# Designing an antibody Fv against a HicB-like antitoxin

Our target is the HicB-like antitoxin of toxin-antitoxin system domain-containing protein from Pseudoramibacter alactolyticus.

Target sequence: MSRQYSYPAVFDIHPTFFTITFPDLPIEPIRFAAEEIAESFDHAATVLGNYISESLIFGTPLPEPTPLTDLPLTSAQKGVMITISEVL

Starting Fv, numbered sequentially along each chain: VH: EVQLVESGGGLVQPGGSLRLSCVASGLTSSLALTSWVRQAPGKGLEWVSAILNRGGRTYYSDSVKGRFTISRDSSMNTLYLQMDSLRVEDTAVYFCARLVLRDSDDPRRVVAAIVYWGQGTLVTVSS VL: QSVVTQPPSVSAAPGQKVTISCSGGSFNLGNLRISWYQQLPGTAPKLLIYDNSKRPSGIPDRFSGSKSGTSATLDITGLQTGDEADYYCGTRDFKSKSEVFGGGTKLTVL

This is the structural model for those sequences.
Amino acid sequence: MSRQYSYPAVFDIHPTFFTITFPDLPIEPIRFAAEEIAESFDHAATVLGNYISESLIFGTPLPEPTPLTDLPLTSAQKGVMITISEVL
Amino acid sequence: EVQLVESGGGLVQPGGSLRLSCVASGLTSSLALTSWVRQAPGKGLEWVSAILNRGGRTYYSDSVKGRFTISRDSSMNTLYLQMDSLRVEDTAVYFCARLVLRDSDDPRRVVAAIVYWGQGTLVTVSS
Amino acid sequence: QSVVTQPPSVSAAPGQKVTISCSGGSFNLGNLRISWYQQLPGTAPKLLIYDNSKRPSGIPDRFSGSKSGTSATLDITGLQTGDEADYYCGTRDFKSKSEVFGGGTKLTVL
Repeated sequence: MSRQYSYPAVFDIHPTFFTITFPDLPIEPIRFAAEEIAESFDHAATVLGNYISESLIFGTPLPEPTPLTDLPLTSAQKGVMITISEVL
Repeated sequence: EVQLVESGGGLVQPGGSLRLSCVASGLTSSLALTSWVRQAPGKGLEWVSAILNRGGRTYYSDSVKGRFTISRDSSMNTLYLQMDSLRVEDTAVYFCARLVLRDSDDPRRVVAAIVYWGQGTLVTVSS
Repeated sequence: QSVVTQPPSVSAAPGQKVTISCSGGSFNLGNLRISWYQQLPGTAPKLLIYDNSKRPSGIPDRFSGSKSGTSATLDITGLQTGDEADYYCGTRDFKSKSEVFGGGTKLTVL
């Protein structure tokens, strides 16, 4: 049996770099060079998975994820749902 | 069946060092956290240190922070505790423990519990 | 020393019932999930109860746990001489990122 956890990530796009943030979670922004877009998705999933695992272990409350449609995105921002699984 | 076997305990003088090992064997299990828990003679259980399975973040009790270092090998079958600057108060049986995630009676929650314990290794710090 | 308090000892005759309490005092256990561990003399601890009241496979139903407000209890019925052990409640503190144990309760079966 596994449980899935999904949270929106916001990609904030600049000419030579971009950052990824999780608006619902206290995760530090992650910075990437513009050409690293393919690697960034796996890294964001890894960072989310680590945070969720720590929260479950120590009992940190996890907030309801914000739907993508509710994010106040600028024209330079893209929202993506990141999903991770925990095996029980 | 998972089994945890600690080793590396012994007699050491204050200020000395020891390295403890914990080797896991048996069936693969769902694993969230691996930790060291100690018990001084005639006393209760005291958490010492832990390492998160996902991502390898480490945690230390205030009593050992800066003196002890938890680590593991890349296979995650062996857990280590490097103990430096040992004090008489560190005298205890040291247990290796593994914590797994379980379903809760609240369907919105997951809980963690220490399911696997080793038999312990004795560390004596005495002059 | 421990922020989680247990009575230091309890005793009862074979066949009787005992209740062991676990409370946080000034720390609120309200939303925390409590585990109970049995430590037979000279052995490692063993999980008896997790998530306040759940028994792992192999733990008889004469061991039961409950939680009310800021206090948790372990009930042991039909006491046997083999139940003579130390019993610990345990939880995790998400603020300090630590595992926390009660001070332990020695059960004597007389």

All structures and binding changes here come from a model's predictions for each variant, not from measurement.

## Heavy-chain D to E at position 103, light-chain R to T at position 92

Predicted affinity increases, making this variant our baseline. In CDR-H3, the longer E103 keeps the salt bridge to target R3 and reaches L88. In CDR-L3, R92 lay against target I57 and F58; the compact T92 touches only F58, moving its backbone hydrogen bond there from I57. Either mutation could be responsible.

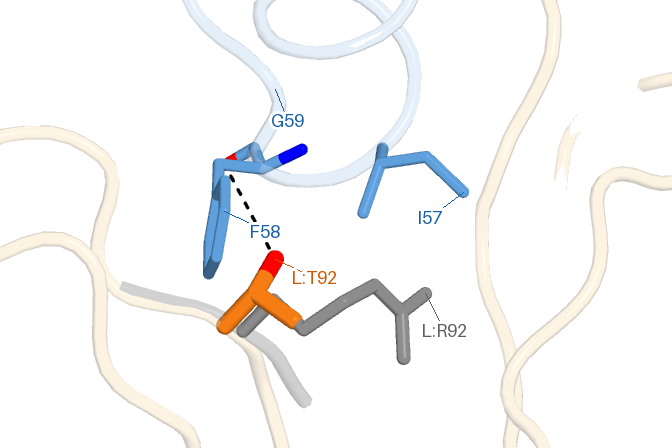
Light-chain R to T at position 92 near target I57, F58 and G59, with the old side chain gray, the new orange and the target blue. Dashes in these pictures mark polar contacts in a single prediction; the description keeps to bonds found in a majority of the models.

## Heavy-chain L to I at position 31, light-chain F to S at position 94

This pair is predicted to improve binding and becomes the baseline. In CDR-H1, I31 adds target I57 to its S53 and E86 contacts, while neighboring S30 gains hydrogen bonding to target V87's backbone. Light-chain S94 gives up the ring's contacts with the target's G59–P61 loop but forms a backbone hydrogen bond with F58. That ring appears dispensable.

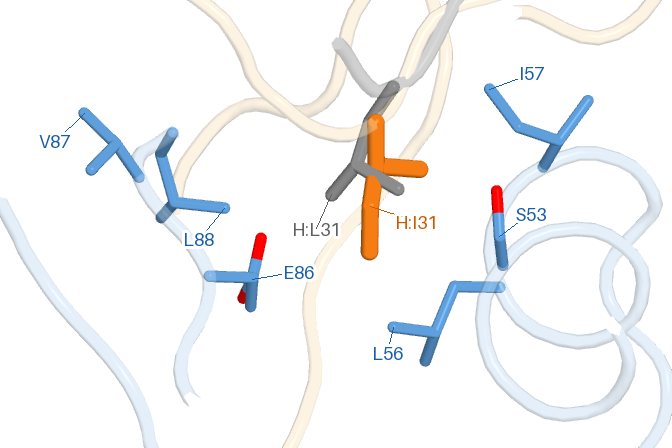
Heavy-chain L to I at position 31 near target S53, I57 and E86.

## Light-chain T to A at position 92, S to H at 94, S to P at 98

Predicted affinity decreases sharply. A92 and P98 both contact target F58, but H94 abandons it for a hydrogen bond with T60. Heavy-chain I31 also loses target S53 and I57, so altering CDR-L3 may disturb the fit across both chains.

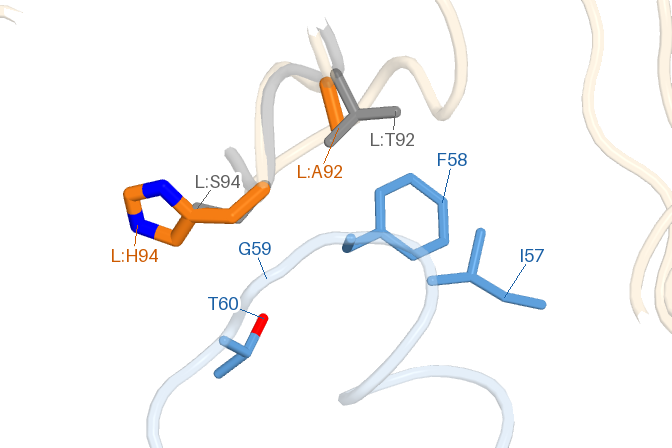
Light-chain S to H at position 94 and T to A at 92 near target F58 and T60.

## Heavy-chain S to Q at position 30, L to W at 52

This variant underperforms in silico. Q30 trades hydrogen bonding with target V87 for contact with L88, though heavy-chain I31 picks up a V87 bond. In CDR-H2, W52 meets the same target helix residues as leucine: S53, E54 and I57. Nearby heavy-chain R54 loses target G49 and S53, perhaps crowded by the ring.

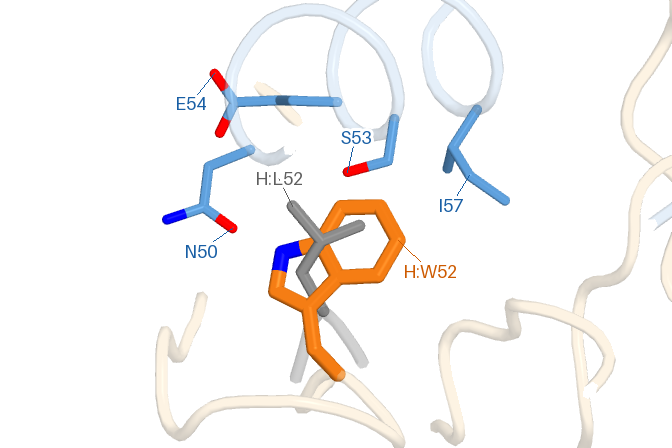
Heavy-chain L to W at position 52 near target S53, E54 and I57.

## Heavy-chain L to D at position 52, V to I at 110

These mutations are predicted to destabilize the complex greatly. D52 loses nearly all of leucine's helix contacts, plausibly because a carboxylate suits neither the target's acidic E54 nor its oily I57. In CDR-H3, I110 keeps target L56 and L88 but loses R3, and the antibody shifts on the target.

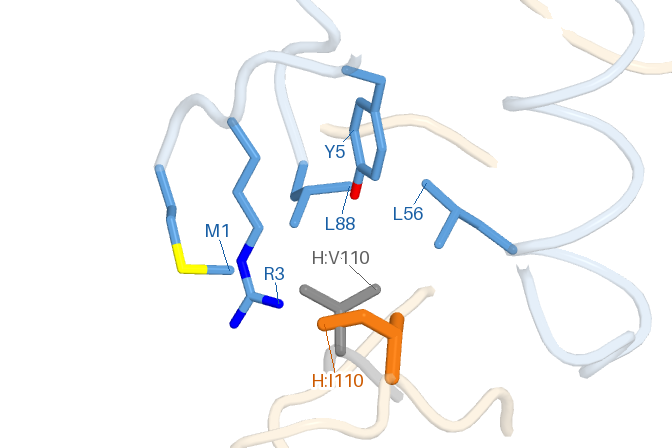
Heavy-chain V to I at position 110 near target R3, L56 and L88.

## Heavy-chain L to Y at position 52, L to F at 101

By the model, this variant is much less likely to bind. Y52 loses target S53, while F101 in CDR-H3 retains L56, I57 and L88. Heavy-chain S30 slips from target V87 to L88. The rings may be too bulky for spaces that leucines fill.

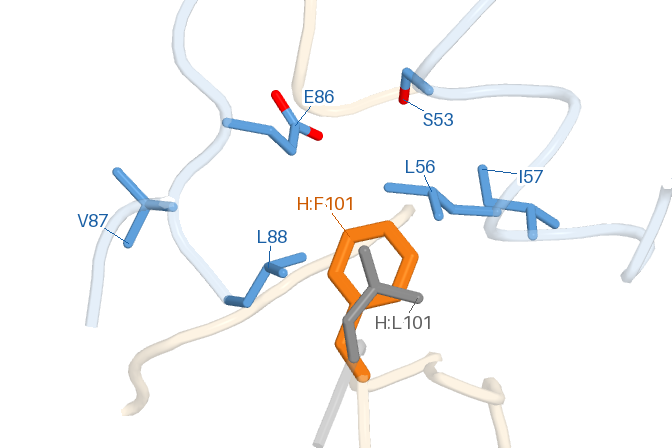
Heavy-chain L to F at position 101 near target L56, I57 and L88.

## Heavy-chain E to L at position 103, light-chain K to A at position 97

Predicted affinity decreases. E103, which rests on target M1 in this baseline, gives way to a leucine touching L88, removing a negative charge near R3. Light-chain K97 lay across target E54 and F58, whereas alanine only grazes F58. Losing either charge or reach could matter.

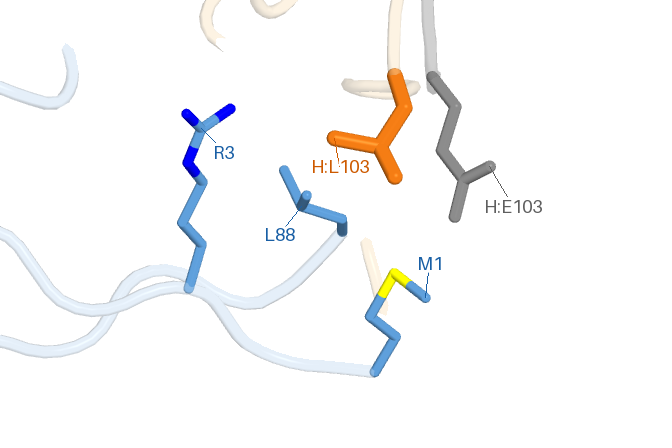
Heavy-chain E to L at position 103 near target M1, R3 and L88.

## Heavy-chain A to S at position 32, E to D at 103

Predicted binding is essentially unchanged, so the baseline stays. Both small residues at 32 merely brush target I57. D103 exchanges contact with target M1 for an R3 salt bridge, while heavy-chain S30 loses its bonding to target V87. Either acid seems acceptable at 103.

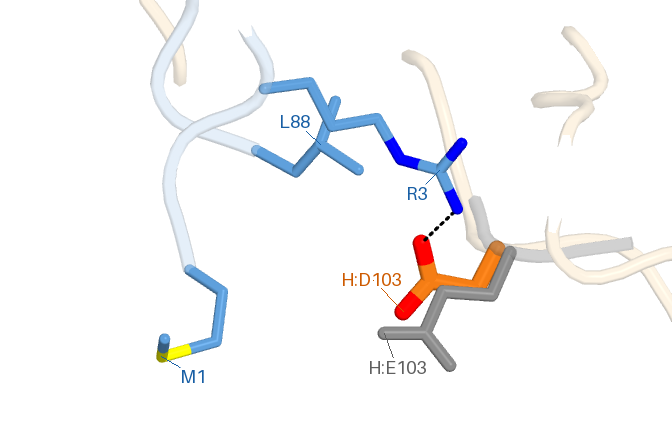
Heavy-chain E to D at position 103 near target M1 and R3.

## Heavy-chain L to F at position 52 and Y to W at 59, light-chain D to L at position 93

This combination is predicted to impair binding severely. F52 keeps leucine's partners, but heavy-chain R54 again loses target S53. In CDR-H2, W59 still covers target E54 and F58 but, lacking tyrosine's hydroxyl, drops the hydrogen bond to E54. Light-chain 93 stays peripheral, so suspicion falls mainly on CDR-H2.

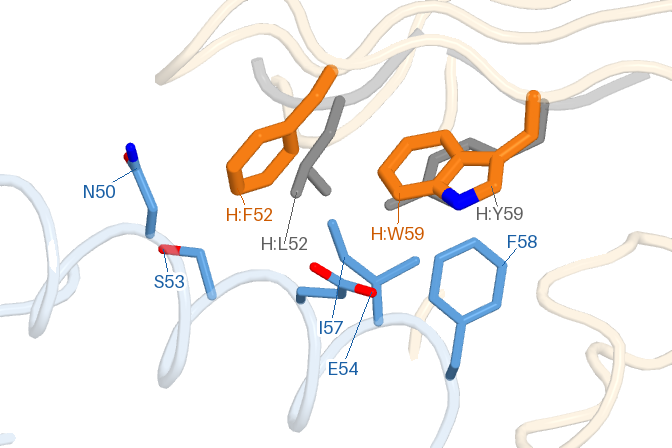
Heavy-chain L to F at position 52 and Y to W at 59 near target S53, E54 and F58.

## Heavy-chain R to T at position 54, V to F at 110

The variant underperforms the baseline in silico. R54 lay along target G49 and S53, which the short threonine hardly reaches. F110 loses target L56, and heavy-chain P107 loses its backbone hydrogen bond to target R3, suggesting that the ring displaces CDR-H3.

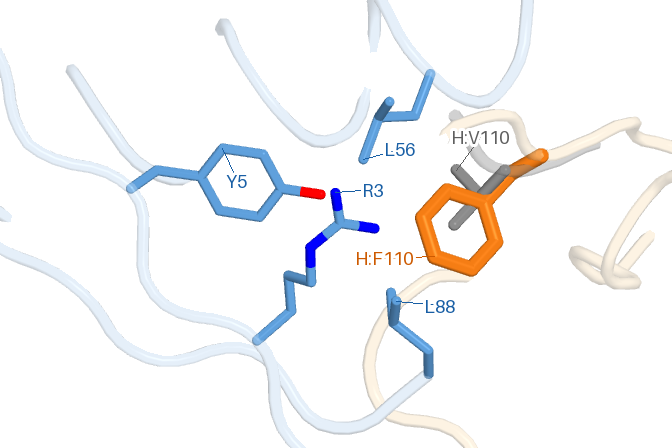
Heavy-chain V to F at position 110 near target R3, L56 and L88.

## Heavy-chain L to W at position 52, E to L at 103, R to Y at 109

Predicted affinity falls steeply. The local contacts explain little: W52 keeps the target helix, L103 still touches target M1, and Y109, like arginine, skims target R3. However, two of these mutations have already appeared in variants predicted to bind more weakly.

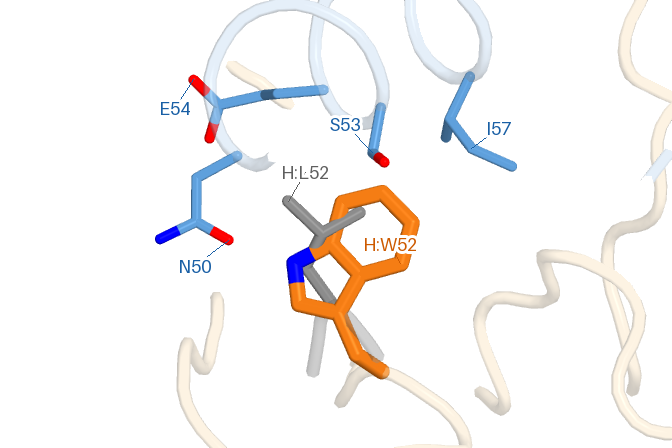
Heavy-chain L to W at position 52 near target S53, E54 and I57.

## Heavy-chain S to T at position 29 and A to F at 32, light-chain S to H at position 98

The model sees little difference, and we keep the baseline. Before and after, heavy-chain 29 only grazes target V87 and L88, heavy-chain 32 target I57, and light-chain 98 target F58. These marginal positions apparently have room for larger side chains.

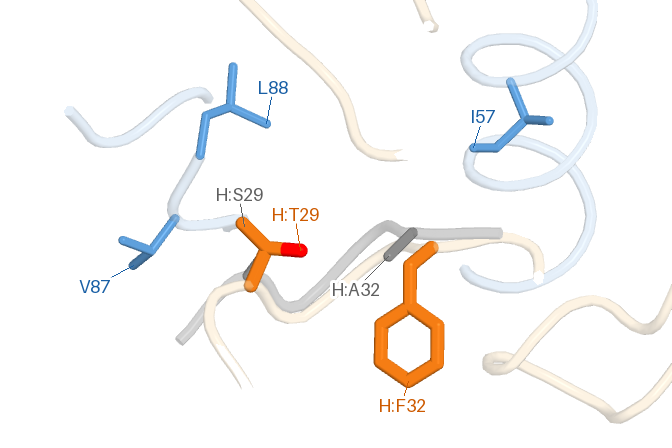
Heavy-chain S to T at position 29 and A to F at 32 near target I57, V87 and L88.

## Heavy-chain S to G at position 30, T to L at 58, L to M at 99

This trio is predicted to stabilize the complex, and we carry it forward. G30 gives up serine's hydrogen bonding to target V87, but heavy-chain I31 takes over the backbone pairing, perhaps helped by glycine's flexibility. M99 contacts target I57 as leucine did, and position 58 has no consistent contact either way. We cannot credit any one mutation.

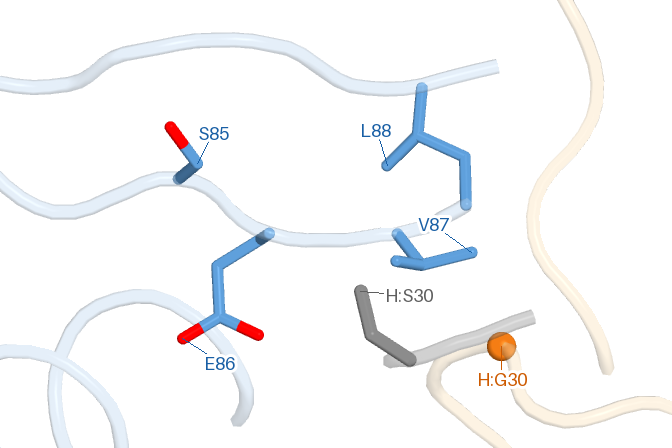
Heavy-chain S to G at position 30 near target V87 and L88.

## Heavy-chain R to I at position 54, V to L at 110

These mutations are predicted to impair binding. I54 keeps target S53 but cannot form the salt bridge that R54 makes with target E86 in this baseline. L110 loses target L56, and backbone hydrogen bonds to target N50, V87 and R3 disappear.

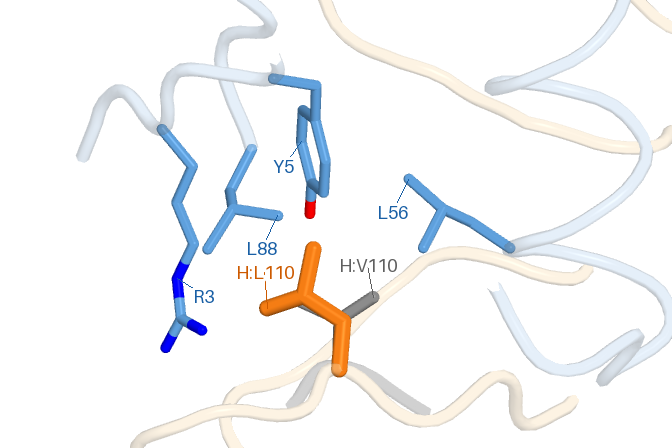
Heavy-chain V to L at position 110 near target R3, L56 and L88.

## Heavy-chain V to L at position 110, A to S at 112

Predicted affinity holds about level, and the baseline stands. L110 keeps target R3 and L56 but loses L88. In CDR-H3, S112 adds a hydrogen bond to target I57's backbone. Unless that bond masks a cost, leucine is tolerated at 110, pointing to the loss of heavy-chain R54 as the previous variant's problem.

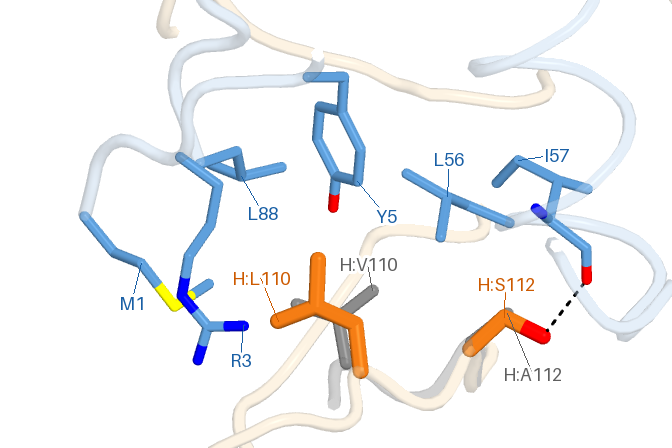
Heavy-chain V to L at position 110 and A to S at 112 near target R3, L56 and I57.

## What this target wants

Our best design carries heavy-chain G30, I31, L58, M99 and E103 with light-chain T92 and S94. It far outperforms the start in silico, with a confidently predicted interface.

Final sequence: VH: EVQLVESGGGLVQPGGSLRLSCVASGLTSGIALTSWVRQAPGKGLEWVSAILNRGGRLYYSDSVKGRFTISRDSSMNTLYLQMDSLRVEDTAVYFCARMVLRESDDPRRVVAAIVYWGQGTLVTVSS VL: QSVVTQPPSVSAAPGQKVTISCSGGSFNLGNLRISWYQQLPGTAPKLLIYDNSKRPSGIPDRFSGSKSGTSATLDITGLQTGDEADYYCGTTDSKSKSEVFGGGTKLTVL

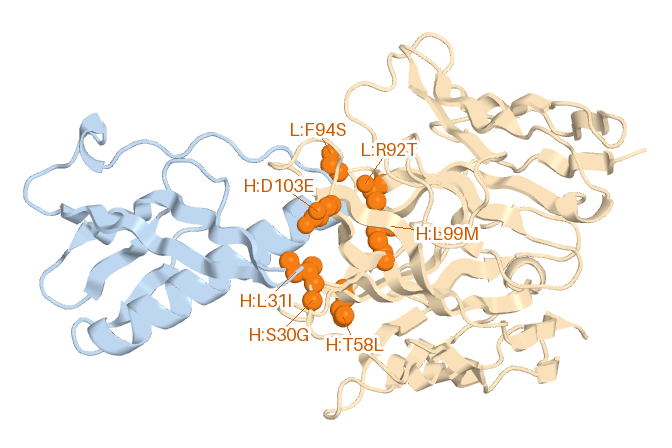
The final complex, with the target pale blue, the binder pale orange and side chains that differ from the start as orange spheres.

The predictions favor aliphatic side chains around target L56, I57 and L88, supplied by heavy-chain I31, L33, M99, L101 and V110. Target F58 is met by heavy-chain Y59 and light-chain T92 and K97, with a small serine at light-chain 94 beside the adjoining loop.

Around that core, the model favors complementary polar groups: heavy-chain R57 and Y59 for target E54, heavy-chain R54 for target E86, and an acid at heavy-chain 103 near target M1 and R3. Backbone hydrogen bonds tie CDR-H1 to target V87 and CDR-H3 to R3.

The predictions argue against rings or an acid in place of heavy-chain L52, rings at heavy-chain 101 and 110, and removing the charges at heavy-chain 54 and 103 or light-chain 97. Each was tried only alongside other mutations, so these warnings remain inferences, with heavy-chain 52 the most consistently supported.